Designing a minibinder against a GNAT family acetyltransferase

The target was an acetyltransferase (GNAT) family protein from Eubacteriales.

Target sequence: MNFRHKISIPIEEEAEYIGNMLLQFNLKSKPLTQEKPFISINRCIKDENGEVIGGILACMALWHTLSIDTLWVKEEFRNQGIANQLLIIVEDKAISMGCYIAYLSTYDFQAKDFYLKKGYEIFGVLEDCPKGHRLYHLCKRL

Starting binder sequence: SRNAALQENADELMARIGYLEEQLAEAEKDAGTEEGRERIVQLEMQIRQARQRLRTVLFLIKQNS

All structures and outcomes described here were computed, and none has been tested by experiment.

Variant 1. The substitution Val57Ala shortened a side chain in the binder's second helix that had rested against the target's Pro37 and Phe38. The sequence containing it was predicted to bind more loosely than the starting design, which remained the working design. The variant could not be placed on the target with confidence, so its contacts were unknown. Alanine lacks valine's branching methyl groups, and it was probably too small to cover these nonpolar rings.

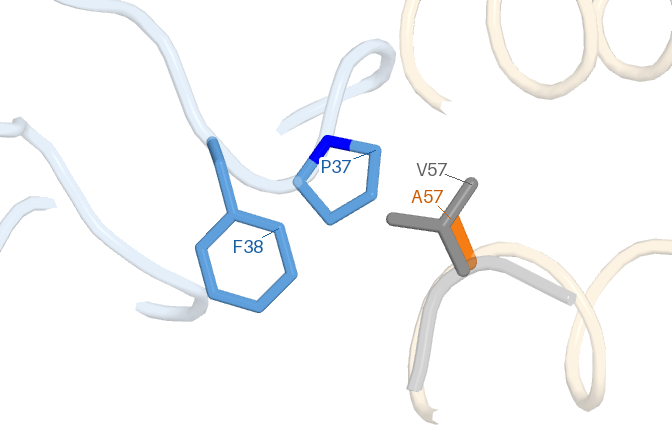
Val57Ala beside the target's Pro37 and Phe38, with the old side chain in gray, the new one in orange and target residues in blue. The close-ups each come from a single predicted structure, whose polar contacts are dashed; some don't hold up in repeat predictions, and the text doesn't count them.

Variant 2. In the binder's first helix, Asn9Met replaced a residue that lay against the target's Lys36 and Phe38 and hydrogen-bonded to the Phe38 backbone. This binder was predicted to bind more weakly than the working design and was set aside. Again, no reliable arrangement of the complex emerged. Methionine has no amide group to pair with a backbone, so the likely cost was a hydrogen bond that helped position the helix.

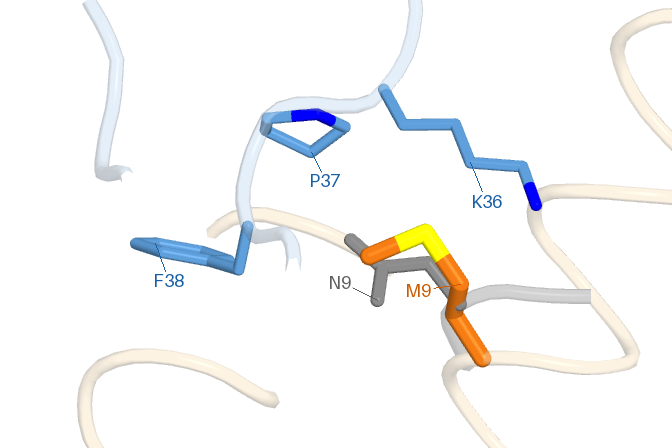
Asn9Met with the target's Lys36, Pro37 and Phe38.

Variant 3. Thr56Ile changed a second-helix residue that touched the target's Leu23 and Phe38. Carrying this substitution, the binder showed improved predicted binding and became the working design. Isoleucine kept the same partners, although the binder's Leu60 lost contact with the target's Leu32. Threonine and isoleucine branch in the same way, but isoleucine has an ethyl group in place of the hydroxyl, which probably made a better match for these hydrophobic neighbors.

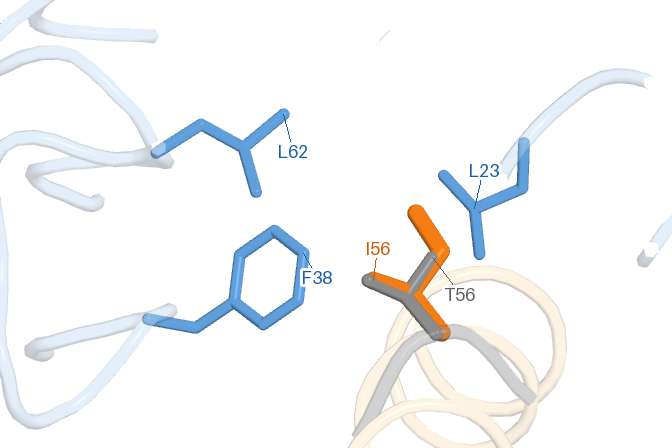
Thr56Ile among the target's Leu23, Phe38 and Leu62.

Variant 4. Leu6Phe put an aromatic ring in the first helix, where leucine had leaned on the target's Pro37. Grafting it onto the working design left the predicted grip essentially unchanged, and leucine was retained. The ring reached the target's Leu32 as well as Pro37, while a backbone hydrogen bond between the binder's Arg2 and the target's Glu35 disappeared. There seemed to be room for a larger residue, but the extra contact brought no net benefit.

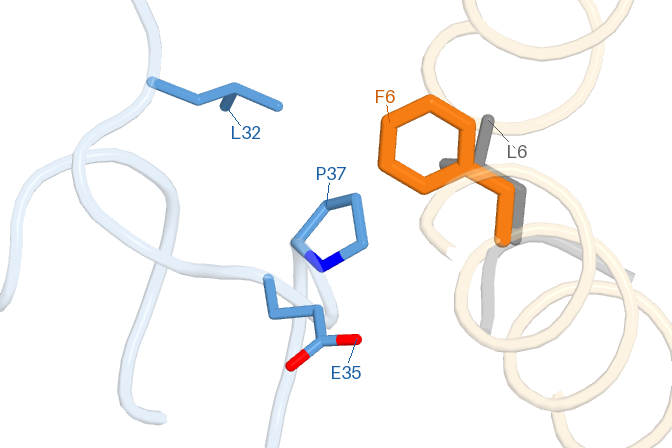
Leu6Phe near the target's Leu32, Glu35 and Pro37.

Variant 5. Glu8Asp shortened a first-helix acid that formed a salt bridge with the target's Lys36. Taken on its own, the substitution appeared neutral for predicted binding, and it was not adopted. Aspartate preserved the salt bridge, though the binder's Asn9 lost a contact with the target's Pro37. Lysine is long and flexible, so it could presumably meet either acid.

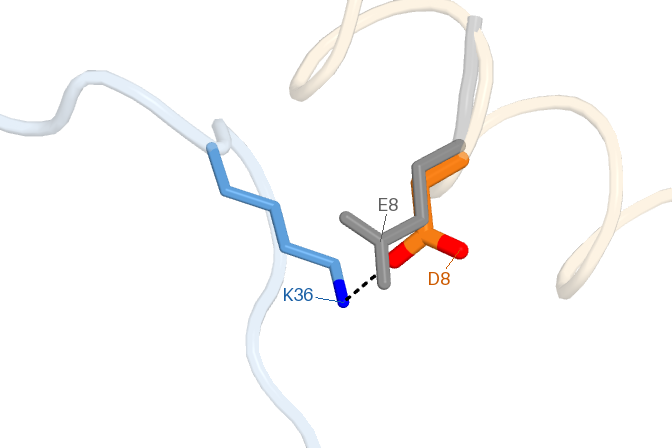
Glu8Asp and the target's Lys36.

Variant 6. One helical turn farther along, Glu12Asn removed the charge from another binder residue salt-bridged to the target's Lys36. The resulting sequence was predicted to bind less tightly, so Glu12 stayed. Asparagine found no lasting partner on the target, and a new contact between the binder's Arg55 and the target's Glu16 did not make up the difference. Read alongside variant 5, this suggested that keeping a salt bridge to Lys36 mattered, although asparagine gave up reach as well as charge.

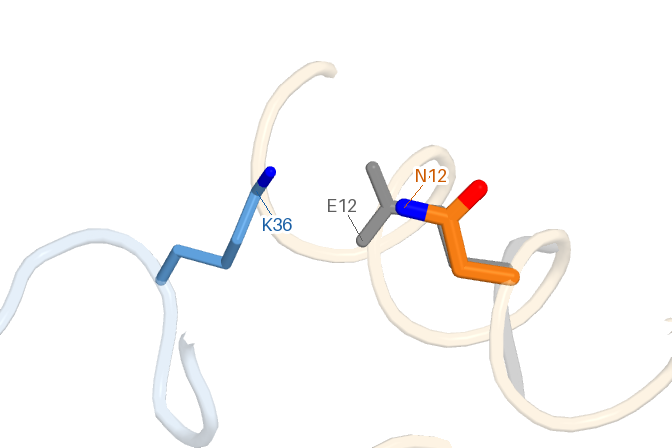
Glu12Asn and the target's Lys36.

Variant 7. Arg2Gln and Asn9Glu were made together in the first helix. Arg2 had formed a backbone hydrogen bond with the target's Glu35, while Asn9 had touched the target's Lys36, Pro37 and Phe38 and bonded to the Phe38 backbone. This binder was predicted to bind far more weakly than the working design, and both substitutions were dropped. Its position on the target was too uncertain to assign contacts, and neither substitution was tested alone. Variant 2 made position 9 a plausible suspect, since a charged glutamate cannot donate a hydrogen bond as asparagine can.

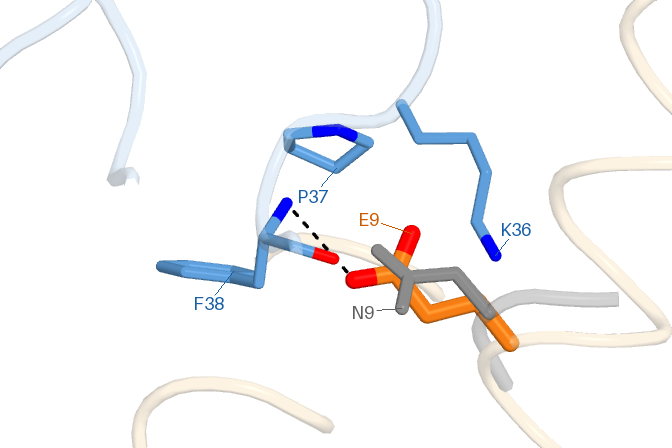
Asn9Glu with the target's Lys36, Pro37 and Phe38.

Variant 8. Ile56Ser placed a small polar residue where the binder's isoleucine had met the target's Leu23 and Phe38. With serine, the binder was impaired in predicted binding, and isoleucine was kept. Serine touched Phe38 but not Leu23. The binder's Phe59 also left Leu23, and its Arg2 lost the bond to the target's Glu35, while its Arg55 and Phe59 picked up the target's Glu16 and Met21, respectively. Isoleucine had now outperformed both threonine and serine, pointing to a need for nonpolar bulk here.

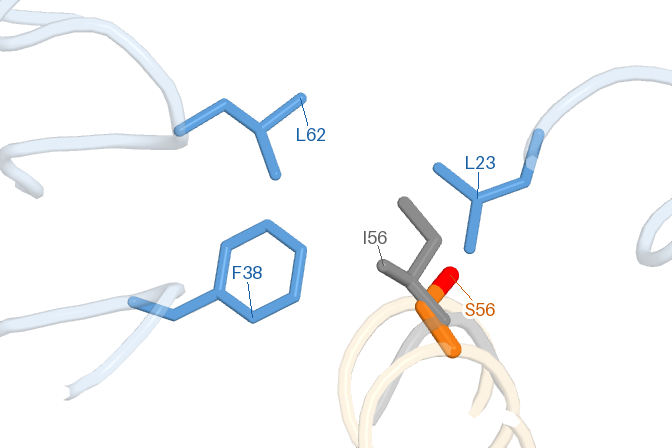
Ile56Ser among the target's Leu23, Phe38 and Leu62.

Variant 9. Val41Leu lengthened a residue early in the second helix that had made no consistent contact with the target. Introducing it greatly strengthened the predicted grip, and this variant became the working design. Leucine settled against the target's Tyr107, Phe109 and Pro130. Nearby, the binder's Glu38 met the target's Phe109, its Met45 met Tyr107, and its Gln46 hydrogen-bonded to Thr70, although its Asn9 lost touch with Pro37. The longer side chain apparently reached a cluster of rings that valine could not, helping this whole stretch of helix engage the target.

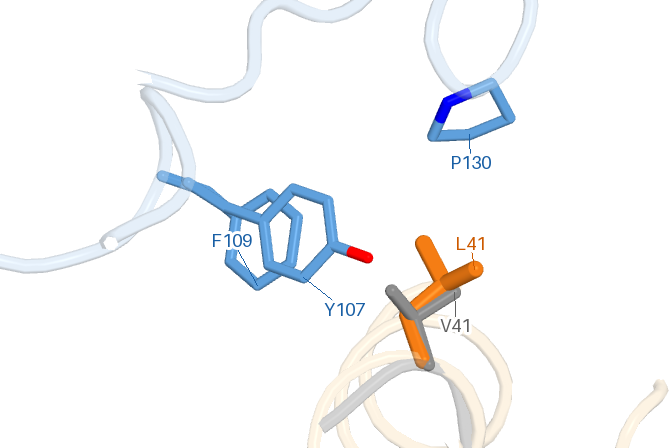
Val41Leu with the target's Tyr107, Phe109 and Pro130, the old binder being overlaid on the new pose.

Variant 10. Arg53Trp replaced a second-helix arginine that lay along the target's Phe38 and Cys59, hydrogen-bonded to its Ser67 and formed a salt bridge with its Asp69. By itself, this substitution appeared to strongly disfavor binding in the prediction, and it was discarded. Tryptophan kept the packing but neither polar interaction. Contacts shifted elsewhere too: among other changes, the binder's Asn9 stopped packing against the target's Phe38, and its Glu38 left the target's Phe109. Arginine probably suited this site because it combines a hydrocarbon stem with a charged tip, whereas a rigid, neutral ring could supply only the packing.

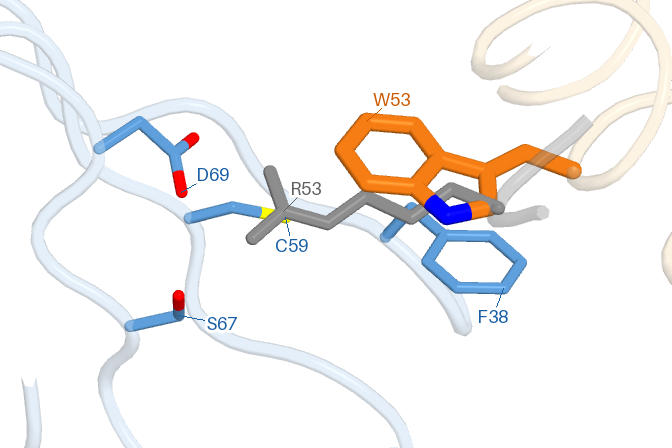
Arg53Trp with the target's Phe38, Cys59, Ser67 and Asp69.

Variant 11. Met45Lys added a charge at a second-helix position that rested on the target's Ser105 and Tyr107. The lysine-containing sequence was predicted to bind more tightly and took over as the working design. Lysine stayed against Tyr107 and formed hydrogen bonds to both the side chain and the backbone of Ser105. Its carbon chain likely did methionine's packing job, while its amino group satisfied polar groups that methionine could only touch.

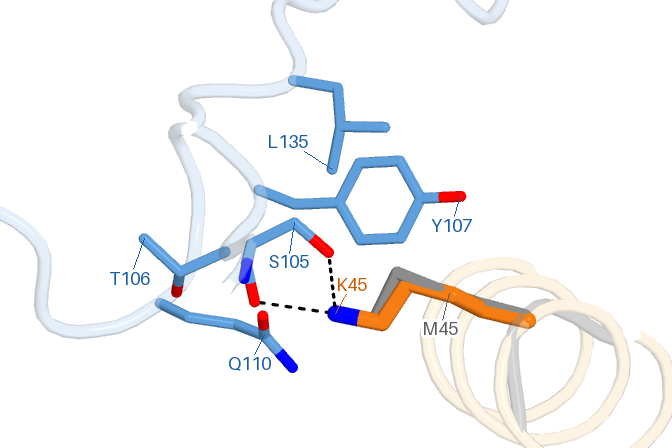
Met45Lys near the target's Ser105, Thr106, Tyr107, Gln110 and Leu135.

Variant 12. Near the binder's N terminus, Arg2Tyr changed a residue that lay against the target's Glu35 and shared a backbone hydrogen bond with it. This binder was predicted to bind about as strongly as the working design, which was left as it was. Tyrosine maintained both interactions. Arginine's positive charge therefore seemed to contribute little, despite its acidic neighbor.

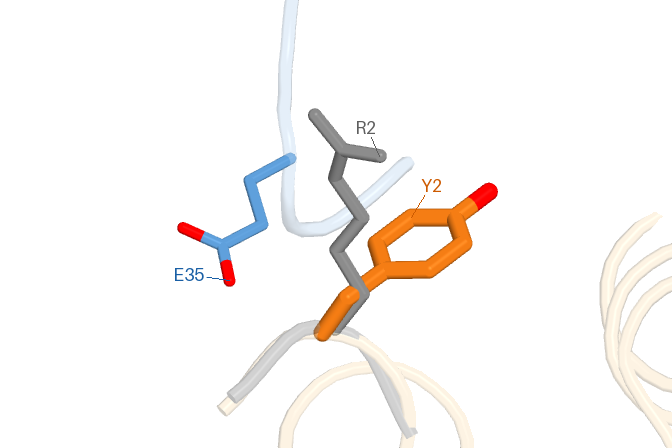
Arg2Tyr and the target's Glu35.

Variant 13. Glu38Ile made a second-helix residue hydrophobic where it touched the target's Phe109. Carrying isoleucine, the binder was severely impaired in predicted binding, so glutamate was retained. Isoleucine still touched Phe109, but the binder's Leu41 no longer did. The binder's Gln42 also lost a hydrogen bond to the target's Gln110, and its Glu8 stopped packing against the target's Lys36. The branched side chain may have disturbed how the helix sat on this patch. An aromatic neighbor was evidently not reason enough to choose a hydrophobic residue.

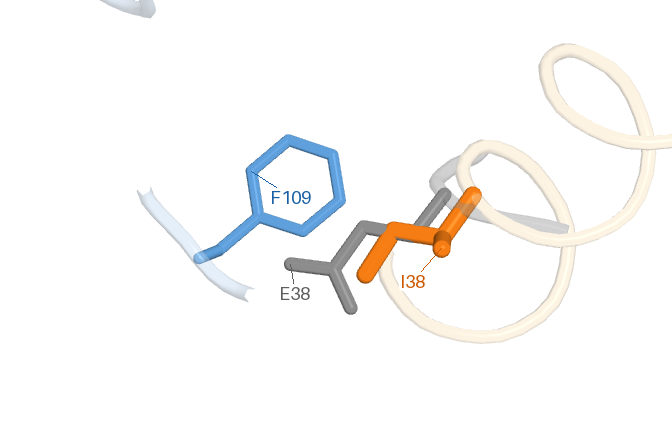
Glu38Ile and the target's Phe109.

Variant 14. Val57Ser returned to the binder valine that sat on the target's Pro37 and Phe38. Grafting serine onto the working design loosened its predicted grip sharply, and valine stayed. Serine lost Pro37 and only grazed Phe38. As with alanine in variant 1, the likely problem was too little nonpolar surface, here perhaps compounded by a hydroxyl in a hydrophobic setting.

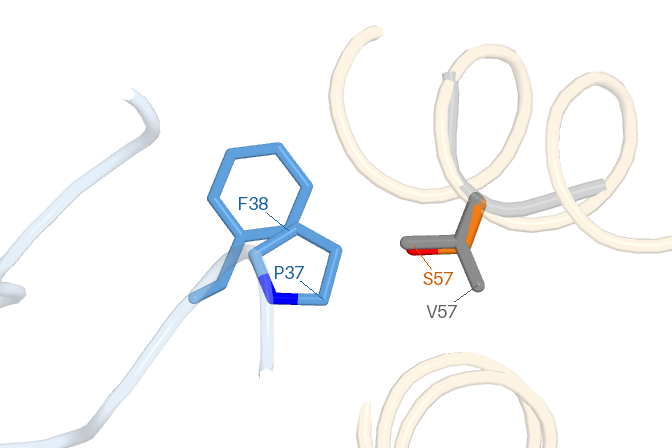
Val57Ser beside the target's Pro37 and Phe38.

Variant 15. Arg2Tyr and Ala5Ile were combined in the first helix, where Arg2 had packed and backbone-bonded with the target's Glu35, and Ala5 had touched the target's Lys36. Taken together, they appeared to favor binding in the prediction, and both entered the working design. Ile5 lay against Glu35 as well as Lys36, while Tyr2 touched Glu35 without the hydrogen bond. The binder's Glu8 ceased to pack against Lys36 but kept its salt bridge, and its Ile56 left the target's Leu23. Because Arg2Tyr alone had been neutral in the same background, the gain probably came from isoleucine covering more of this target loop, with or without help from tyrosine.

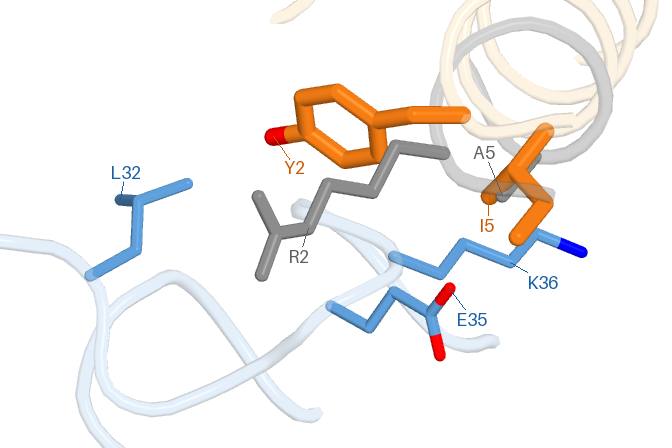
Ala5Ile and Arg2Tyr near the target's Leu32, Glu35 and Lys36.

Variant 16. Leu60Tyr enlarged a residue late in the second helix that nestled against the target's Leu27 and Pro37. The sequence containing it was predicted to bind more loosely, and leucine was kept. Tyrosine added the target's Leu32 to those partners, and the binder's Ile56 regained the target's Leu23. However, the binder's Tyr2 and Ile5 both lost the target's Glu35, and its Glu12 lost the salt bridge to Lys36. The larger ring may have shifted the target loop relative to the first helix, costing more than it gained.

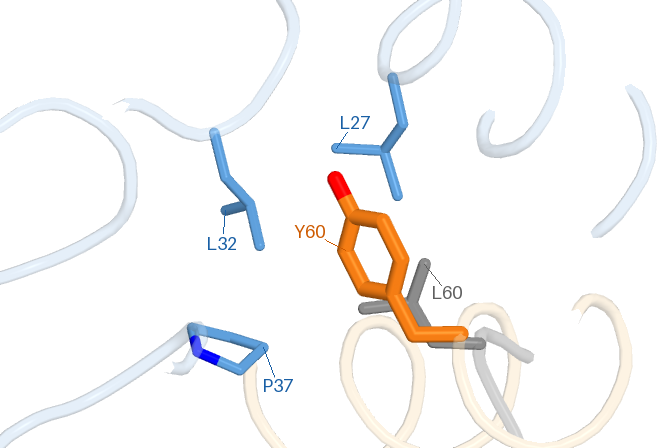
Leu60Tyr among the target's Leu27, Leu32 and Pro37.

The best design overall was variant 15, carrying Arg2Tyr, Ala5Ile, Val41Leu, Met45Lys and Thr56Ile. It was predicted to bind far better than the starting design, and its interface was modelled with confidence.

Final binder sequence: SYNAILQENADELMARIGYLEEQLAEAEKDAGTEEGRERILQLEKQIRQARQRLRIVLFLIKQNS

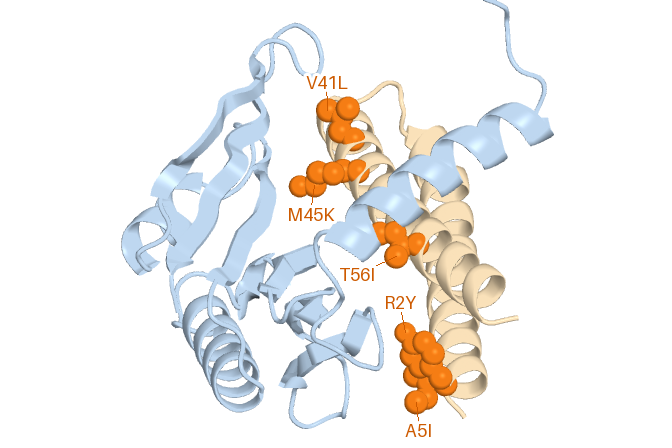
The whole final complex, with the target in pale blue, the binder in pale orange and side chains that differ from the start as orange spheres.

Against this target, the predictions favored nonpolar side chains of well-matched size along the binder's second helix: valine at 57 over the target's Pro37 and Phe38, isoleucine at 56 against Phe38 and Leu62, and leucine at 60 against Leu27 and Pro37. Leucine at 41, reaching the target's Tyr107, Phe109 and Pro130, gave the largest predicted gain. Between these patches, long basic residues that could both pack and hydrogen-bond were preferred, with lysine at 45 for the target's Ser105 and arginine at 53 for its Ser67 and Asp69.

On the first helix, the predictions favored asparagine at 9 for the target's Phe38 backbone, glutamate at 12 for its Lys36, and isoleucine at 5, tested only with tyrosine at 2, for its Glu35 and Lys36. Positions 2, 6 and 8 tolerated tyrosine, phenylalanine and aspartate, respectively. The predictions argued against small residues at 56 or 57, replacing Asn9, removing the charge at 12, large aromatic rings at 53 or 60, and isoleucine in place of the binder's Glu38. A new contact was worth having only if it did not cost more elsewhere in the interface.